# Fitting a helical minibinder to the loops of a C-type lectin domain

A surface made mostly of loops poses a mixed chemical problem: aromatic rings, acidic side chains and exposed backbone groups lie side by side, and a binder must compensate for the water it displaces from the polar ones. The site here is such a surface, edged by a short stretch of helix, on a C-type lectin domain-containing protein from Percomorphaceae.

Target sequence: MKIVLFLCAAFALSSAAEPAEGAAVAQEEHLDRPVEKHPEEVPKPEEEKEPLPAQRQGSCSPGWSKYGSRCFIYVQREATWVDAERYCLRYGANLASIHNPGEYDFIQEVVRGSTGRFPRAWLGGNDAVKDFAWLWSDGSGFYYQHWSFGEPDNGSNNEKCVVMNQSDDYLWGDANCQQRLSFVCGTRPV

Starting binder, 91 residues: NKALKEFKKENKEYKKEFKKLFKEAEKGATPEELFKAGKKLFKRWLPMVRKYRRILAKEPEALKEVKRDANEMSLWINKEYKKTLKKVKSR

Folding the sequences together gives this model.
Amino acid sequence: MKIVLFLCAAFALSSAAEPAEGAAVAQEEHLDRPVEKHPEEVPKPEEEKEPLPAQRQGSCSPGWSKYGSRCFIYVQREATWVDAERYCLRYGANLASIHNPGEYDFIQEVVRGSTGRFPRAWLGGNDAVKDFAWLWSDGSGFYYQHWSFGEPDNGSNNEKCVVMNQSDDYLWGDANCQQRLSFVCGTRPV
Amino acid sequence: NKALKEFKKENKEYKKEFKKLFKEAEKGATPEELFKAGKKLFKRWLPMVRKYRRILAKEPEALKEVKRDANEMSLWINKEYKKTLKKVKSR
């Protein structure tokens, strides 16, 4: 009883995470654009004759950043999770999967290098088929997890997609897949 | 490895702190108080993990243990928080 009261008094401040940069960036990127009824809302990239093959030991395609055998790119366009995944697929990749803290740290530097900030952005994880059964869209195993405190929370049973920089700890959260966010594409791990 | 031993000791102390926090929250915290207290402790623990990842960056086997232990701790923290939250809400 006394310890609980002391703990509650010491931590009873309700002003958590107010300076969460990720949330502010998501609103910053939202543009009032005409509503379209199909995938053409994501700007269609110029079609290549063929996608560059994934390079396990080579350099990444121009514009992509290399980490080990993987290549990553931050796309500063806002899209729903599905449209972001389709965008990455057109370039021979998926929304990024993450398998260790080094990959996450690298992706954060790619995003910071592009924006000067740590905005919320889509990653390739989802539990759309079954709650809390997380899968990566690139088919790699979902073993490494680095959730923000209290995540995933599946707020209102509508948060099925993994977002980076959910909170001021800059870790993962789950969000409504229909939100329009920037995103990270990545090649599949070997 | 002295730094690895120090990490494991500090990580174990943080685990004790989380256990105490969750146990006391079950006795009378609101969901908001539980979340704020847990988040504050998590934000103390995370920099400690990053410190030892930097110190051990050139020692692959020790670094692997730090990464494994930190990942397991993070999952445990969130699991215990959710268990505690259910108890707090059902009071």

Every structure and outcome below is computed, and none is measured in a laboratory. Each trial mutates the incumbent, the best binder so far, and is judged against it.

## Helices 2 and 3 and the target's loops

Is the variant with histidine in place of Lys36 predicted to be the better binder?

Result: No, it is predicted to be comparable, and the incumbent stays. Neither side chain at this helix 2 position makes steady contact with the target, which may explain the tolerance, although the pose shifts.

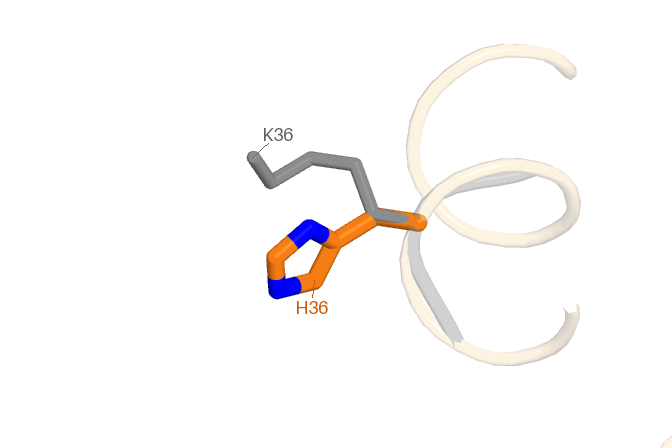
Histidine in place of Lys36, with no target residue near enough to draw; close-ups show old side chains in gray, new ones in orange and target residues in blue. Each close-up shows one of several predicted models, with close polar atoms joined by dashes; the discussion ignores those that don't recur across predictions.

Would you expect glutamine in place of Asn71 to help the binder engage the target?

Result: Yes, it should help, and this variant becomes the incumbent. Asn71, on helix 3, rests against target Tyr144. Glutamine keeps that contact and hydrogen-bonds to the backbone of target Tyr143 and Gln145, probably because its extra methylene extends the amide's reach. The gain comes despite a shifted pose and the loss of binder Lys82's bond to the backbone of target Glu151.

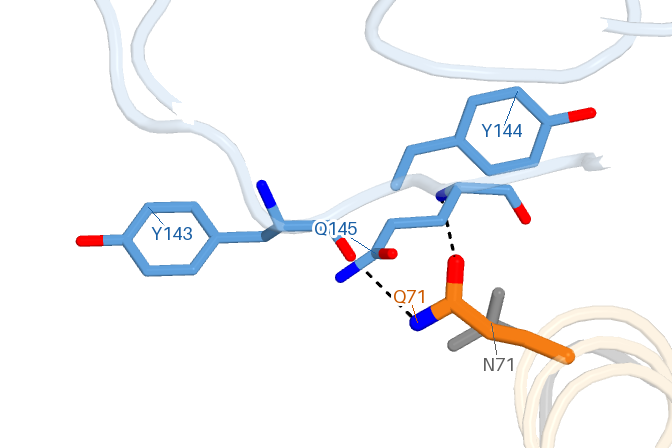
Glutamine in place of Asn71, beside target Tyr143, Tyr144 and Gln145.

Would you expect valine in place of Lys82 to destabilise the complex?

Result: Yes, the complex is likely much less stable. Lys82, on helix 3, hydrogen-bonds to the backbone of target Pro152. Valine, short and without a side-chain donor, makes no steady contact, and the pose shifts. Losing this tether plausibly explains the drop.

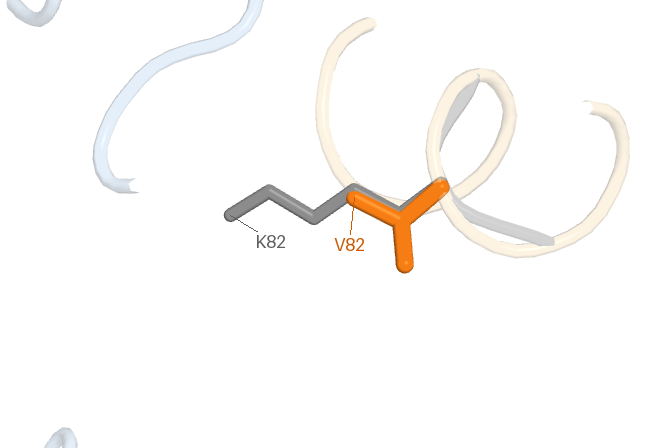
Valine in place of Lys82, with the old binder overlaid on the new pose.

## Helix 1, behind the binding face

Up, down or flat: predicted binding with glutamate in place of Lys15?

Result: Sharply down. Lys15 has no steady target contact, yet the variant cannot be placed on the target with confidence. The contacts do not explain this, though reversing the charge might disturb the binder's own electrostatics.

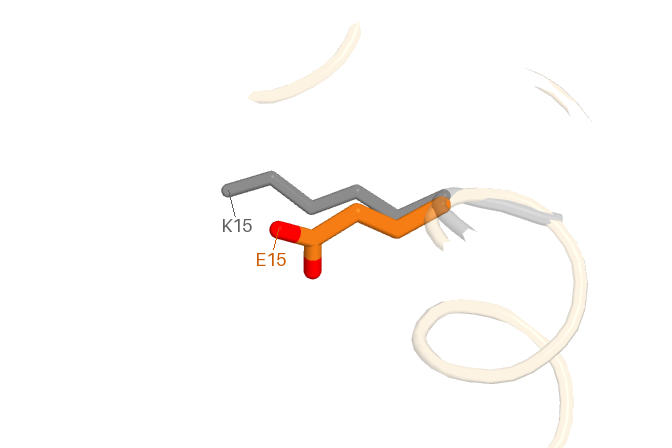
Glutamate in place of Lys15, with the variant overlaid on the earlier pose.

Is the variant with phenylalanine in place of Tyr14 predicted to bind better?

Result: No, it is predicted to be far worse. Neither residue holds a contact with the target, but the binder adopts a different pose. Removing the hydroxyl may alter how the helices fit together, an inference the contacts cannot confirm.

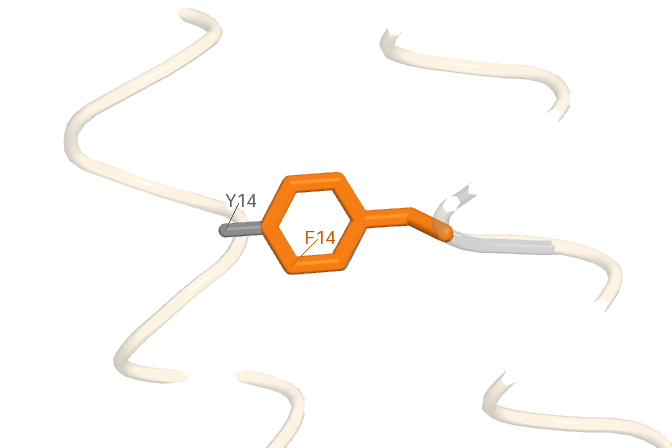
Phenylalanine in place of Tyr14, with the old binder overlaid on the new pose.

## Around the target's aromatic and acidic residues

Would you expect lysine in place of Tyr81 to help engagement?

Result: No, it should hinder engagement severely. Tyr81, on helix 3, lies against target Phe149 and Gly150, whereas the lysine variant has no reliable predicted placement. A flexible, charged chain is probably a poor substitute for a broad ring over this patch.

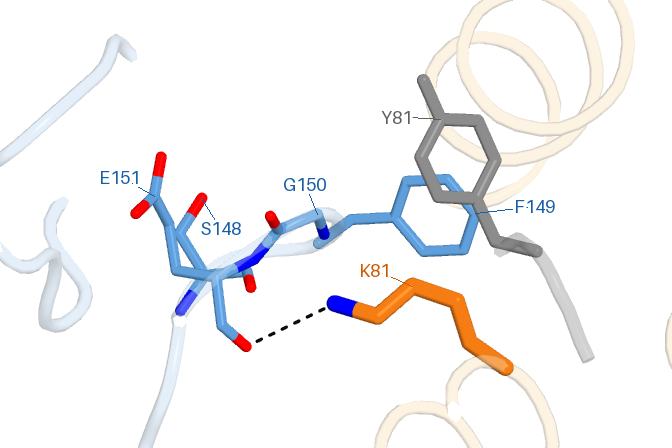
Lysine in place of Tyr81, with target Ser148, Phe149, Gly150 and Glu151.

Is phenylalanine in place of Ser74 likely to destabilise the complex?

Result: Yes, the complex is likely destabilised. Ser74, on helix 3, only grazes target Trp147, while phenylalanine presses against target Gln145, His146, Trp147 and Leu171. However, the pose shifts and binder Asn78 loses its hydrogen bond to the backbone of target Ser148. The added bulk seems to cost more in fit than it gains in contact.

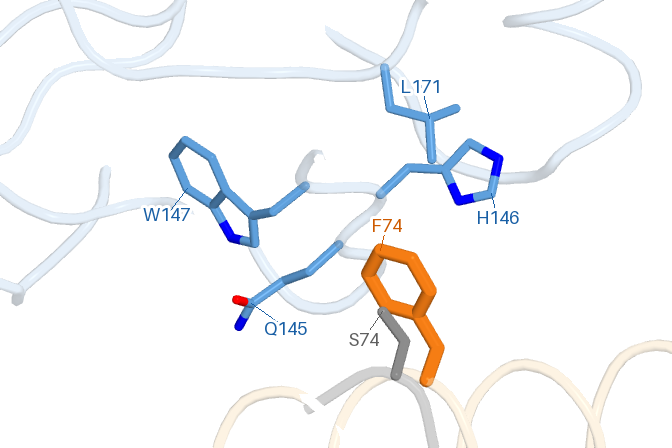
Phenylalanine in place of Ser74, with target Gln145, His146, Trp147 and Leu171.

Up, down or flat: predicted binding with leucines in place of both Lys43 and Arg50?

Result: Down. On helix 2, Lys43's salt bridge to target Asp168 gives way to leucine resting on target Asp169. Position 50 exchanges glancing contacts with target Asp169 and Leu171 for one with target Leu7, and binder Leu46 loses its packing against target Leu171. Removing positive charges beside an acidic loop is a plausible cause, but neither mutation can be blamed alone.

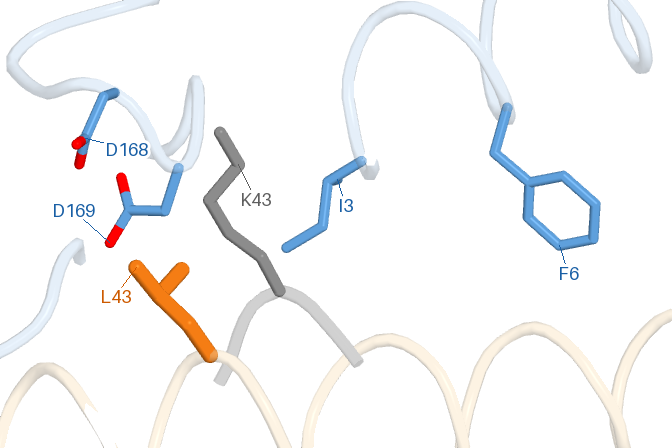
Leucine in place of Lys43, with target Ile3, Phe6, Asp168 and Asp169.

Is a variant with phenylalanine in place of Tyr14 and tyrosine in place of Phe22 predicted to be the better binder?

Result: Yes, it is predicted to be better, and both helix 1 mutations join Gln71 in the incumbent. Position 14 still has no steady target contact; position 22, which had none, now brushes target Phe149. Since Phe14 alone does far worse in the same background, Tyr22 appears to rescue it, though so light a contact hardly explains how. Tyr22 alone is untested.

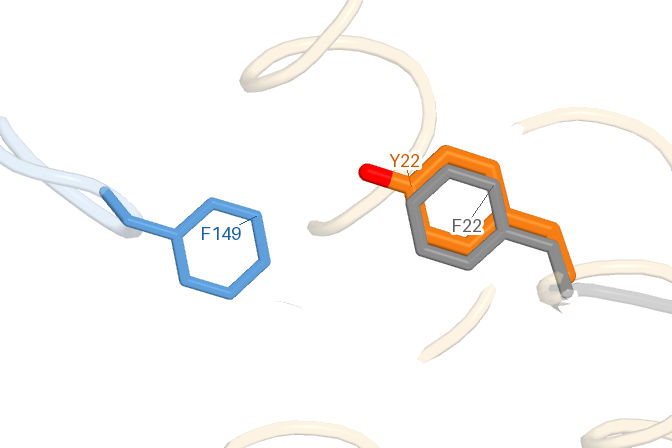
Tyrosine in place of Phe22, near target Phe149.

Would you expect valine in place of Arg53, together with leucine in place of Tyr81, to help engagement?

Result: No, the pair should hinder it greatly. Arg53, on helix 2, touches target Pro101 and forms a salt bridge with target Asp105; valine meets target Tyr170 instead. Leu81 keeps target Phe149 but loses Gly150. The pose shifts, parting binder Leu46 from target Leu171 and binder Lys67 from target Pro101, and breaking binder Gln71's bond to target Tyr143. The damage cannot be apportioned between the mutations.

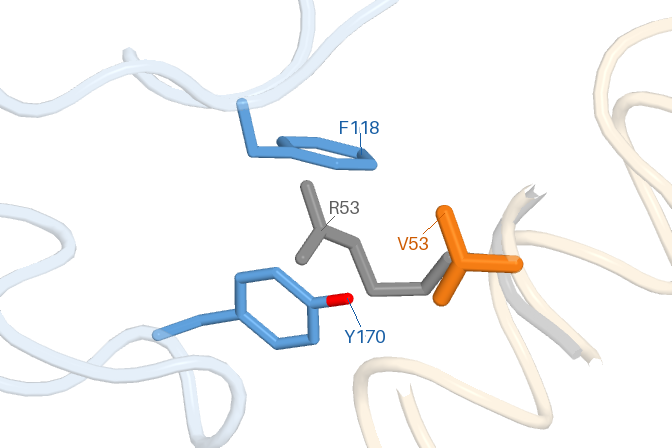
Valine in place of Arg53, with target Phe118 and Tyr170.

## From helix 1 across to the loop contacts

With Phe14 and Tyr22 now in the binder, would glutamate in place of Lys15 destabilise the complex?

Result: Yes, the complex is again likely to be much less stable. The binder takes a different pose, although neither residue steadily touches the target. The penalty thus appears in both backgrounds and is presumably indirect.

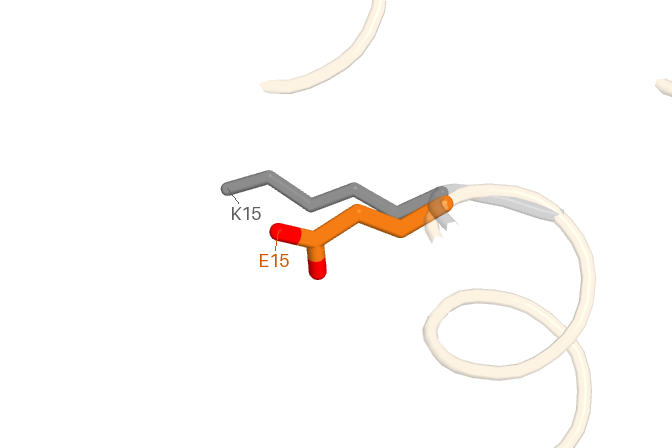
Glutamate in place of Lys15, with the old binder overlaid on the new pose.

Up, down or flat: predicted binding with asparagine in place of Gln71?

Result: Down. Asparagine keeps the hydrogen bond to the backbone of target Gln145 but loses the bond to Tyr143 and the packing against Tyr144. This reversal supports the idea that the longer amide spans the loop better.

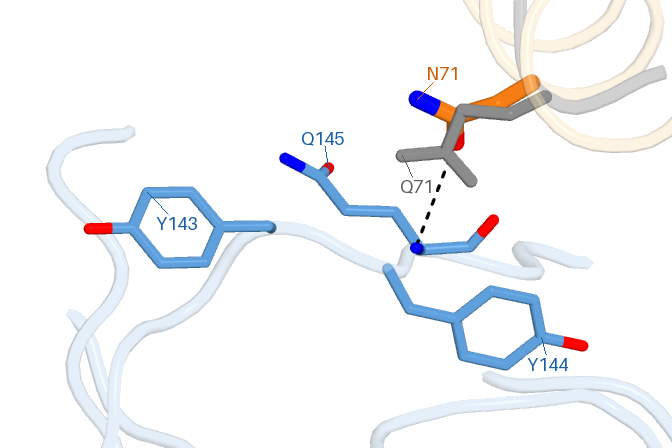
Asparagine in place of Gln71, beside target Tyr143, Tyr144 and Gln145.

Is the variant with tyrosine in place of Phe35 predicted to bind better?

Result: No, it is predicted to be about the same, so Phe35 stays. Either ring at this helix 2 position sits against target Phe149, and the hydroxyl appears to add little.

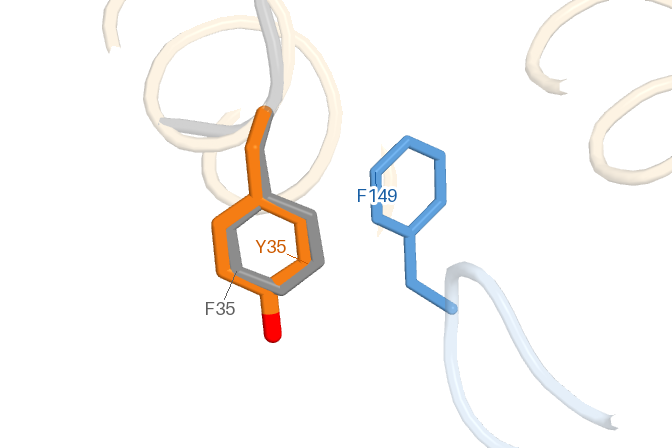
Tyrosine in place of Phe35, with target Phe149.

## The helical edge of the site

Would you expect glutamate in place of Lys67 to help the binder engage the target?

Result: Yes, it should help, and Glu67 is carried forward. Both side chains reach from helix 3 to target Pro101, so the contacts do not explain the gain. A negative charge may better balance this lysine-rich binder, but no new salt bridge to the target appears.

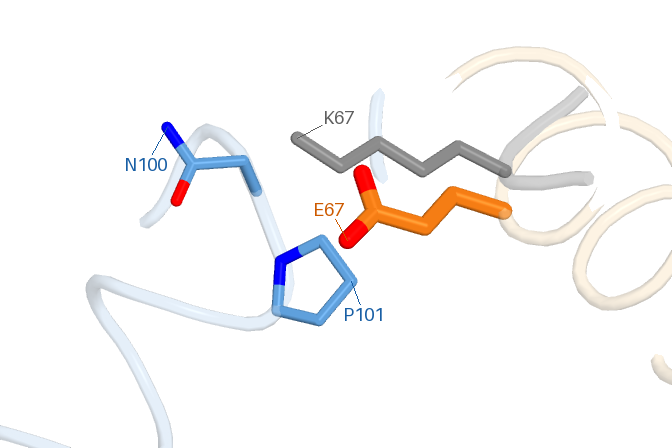
Glutamate in place of Lys67, with target Asn100 and Pro101.

Would you expect tyrosine in place of Arg53 to destabilise the complex?

Result: Yes, the complex is likely destabilised, and Arg53 stays. Tyrosine keeps the contact with target Pro101 but cannot form the salt bridge to target Asp105, which suggests that the charge matters here.

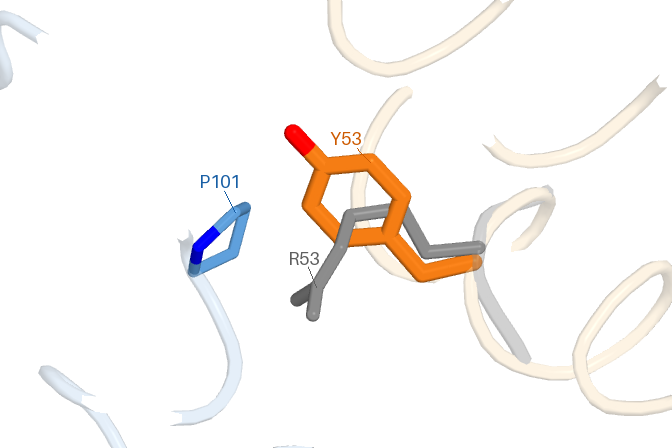
Tyrosine in place of Arg53, with target Pro101.

## The whole interface

The best design carries Phe14, Tyr22, Glu67 and Gln71. It is predicted to bind far better than the starting binder, and its interface is modelled with confidence.

Final sequence: NKALKEFKKENKEFKKEFKKLYKEAEKGATPEELFKAGKKLFKRWLPMVRKYRRILAKEPEALKEVERDAQEMSLWINKEYKKTLKKVKSR

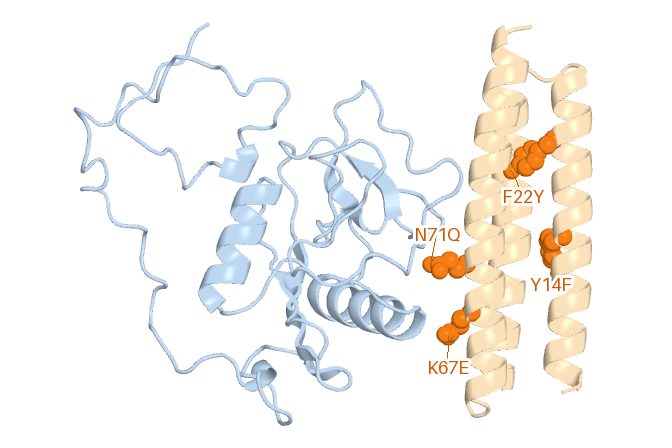
The final complex, with the target in pale blue, the binder in pale orange and the side chains that differ from the start as orange spheres.

The predictions favor a hydrophobic enclosure for target Phe149, built from binder Phe35, Phe42, Ile77 and Tyr81, with binder Leu46 against nearby target Leu171. Either phenylalanine or tyrosine serves at position 35.

Around this core, they favor polar side chains that reach the target's backbone: Gln71 to target Tyr143 and Gln145, Asn78 to target Ser148, Gly150 and Glu151, and Lys82 to target Pro152. They also favor positive partners for the acids, with Lys39 and Lys43 facing target Asp168 and Arg53 facing target Asp105. Several of these roles, including those of Lys39 and Asn78, rest on modelled contacts alone. Binder Glu67 and the Phe14–Tyr22 pair are preferred for less evident reasons.

The changes to avoid in the binder, on these predictions, are a bulky ring at 74, a shorter amide at 71, lysine at 81, valine at 82 and the removal of positive charges facing the target's aspartates. Glutamate at 15 and Phe14 without Tyr22 are also strongly disfavored, even though neither position holds a contact with the target.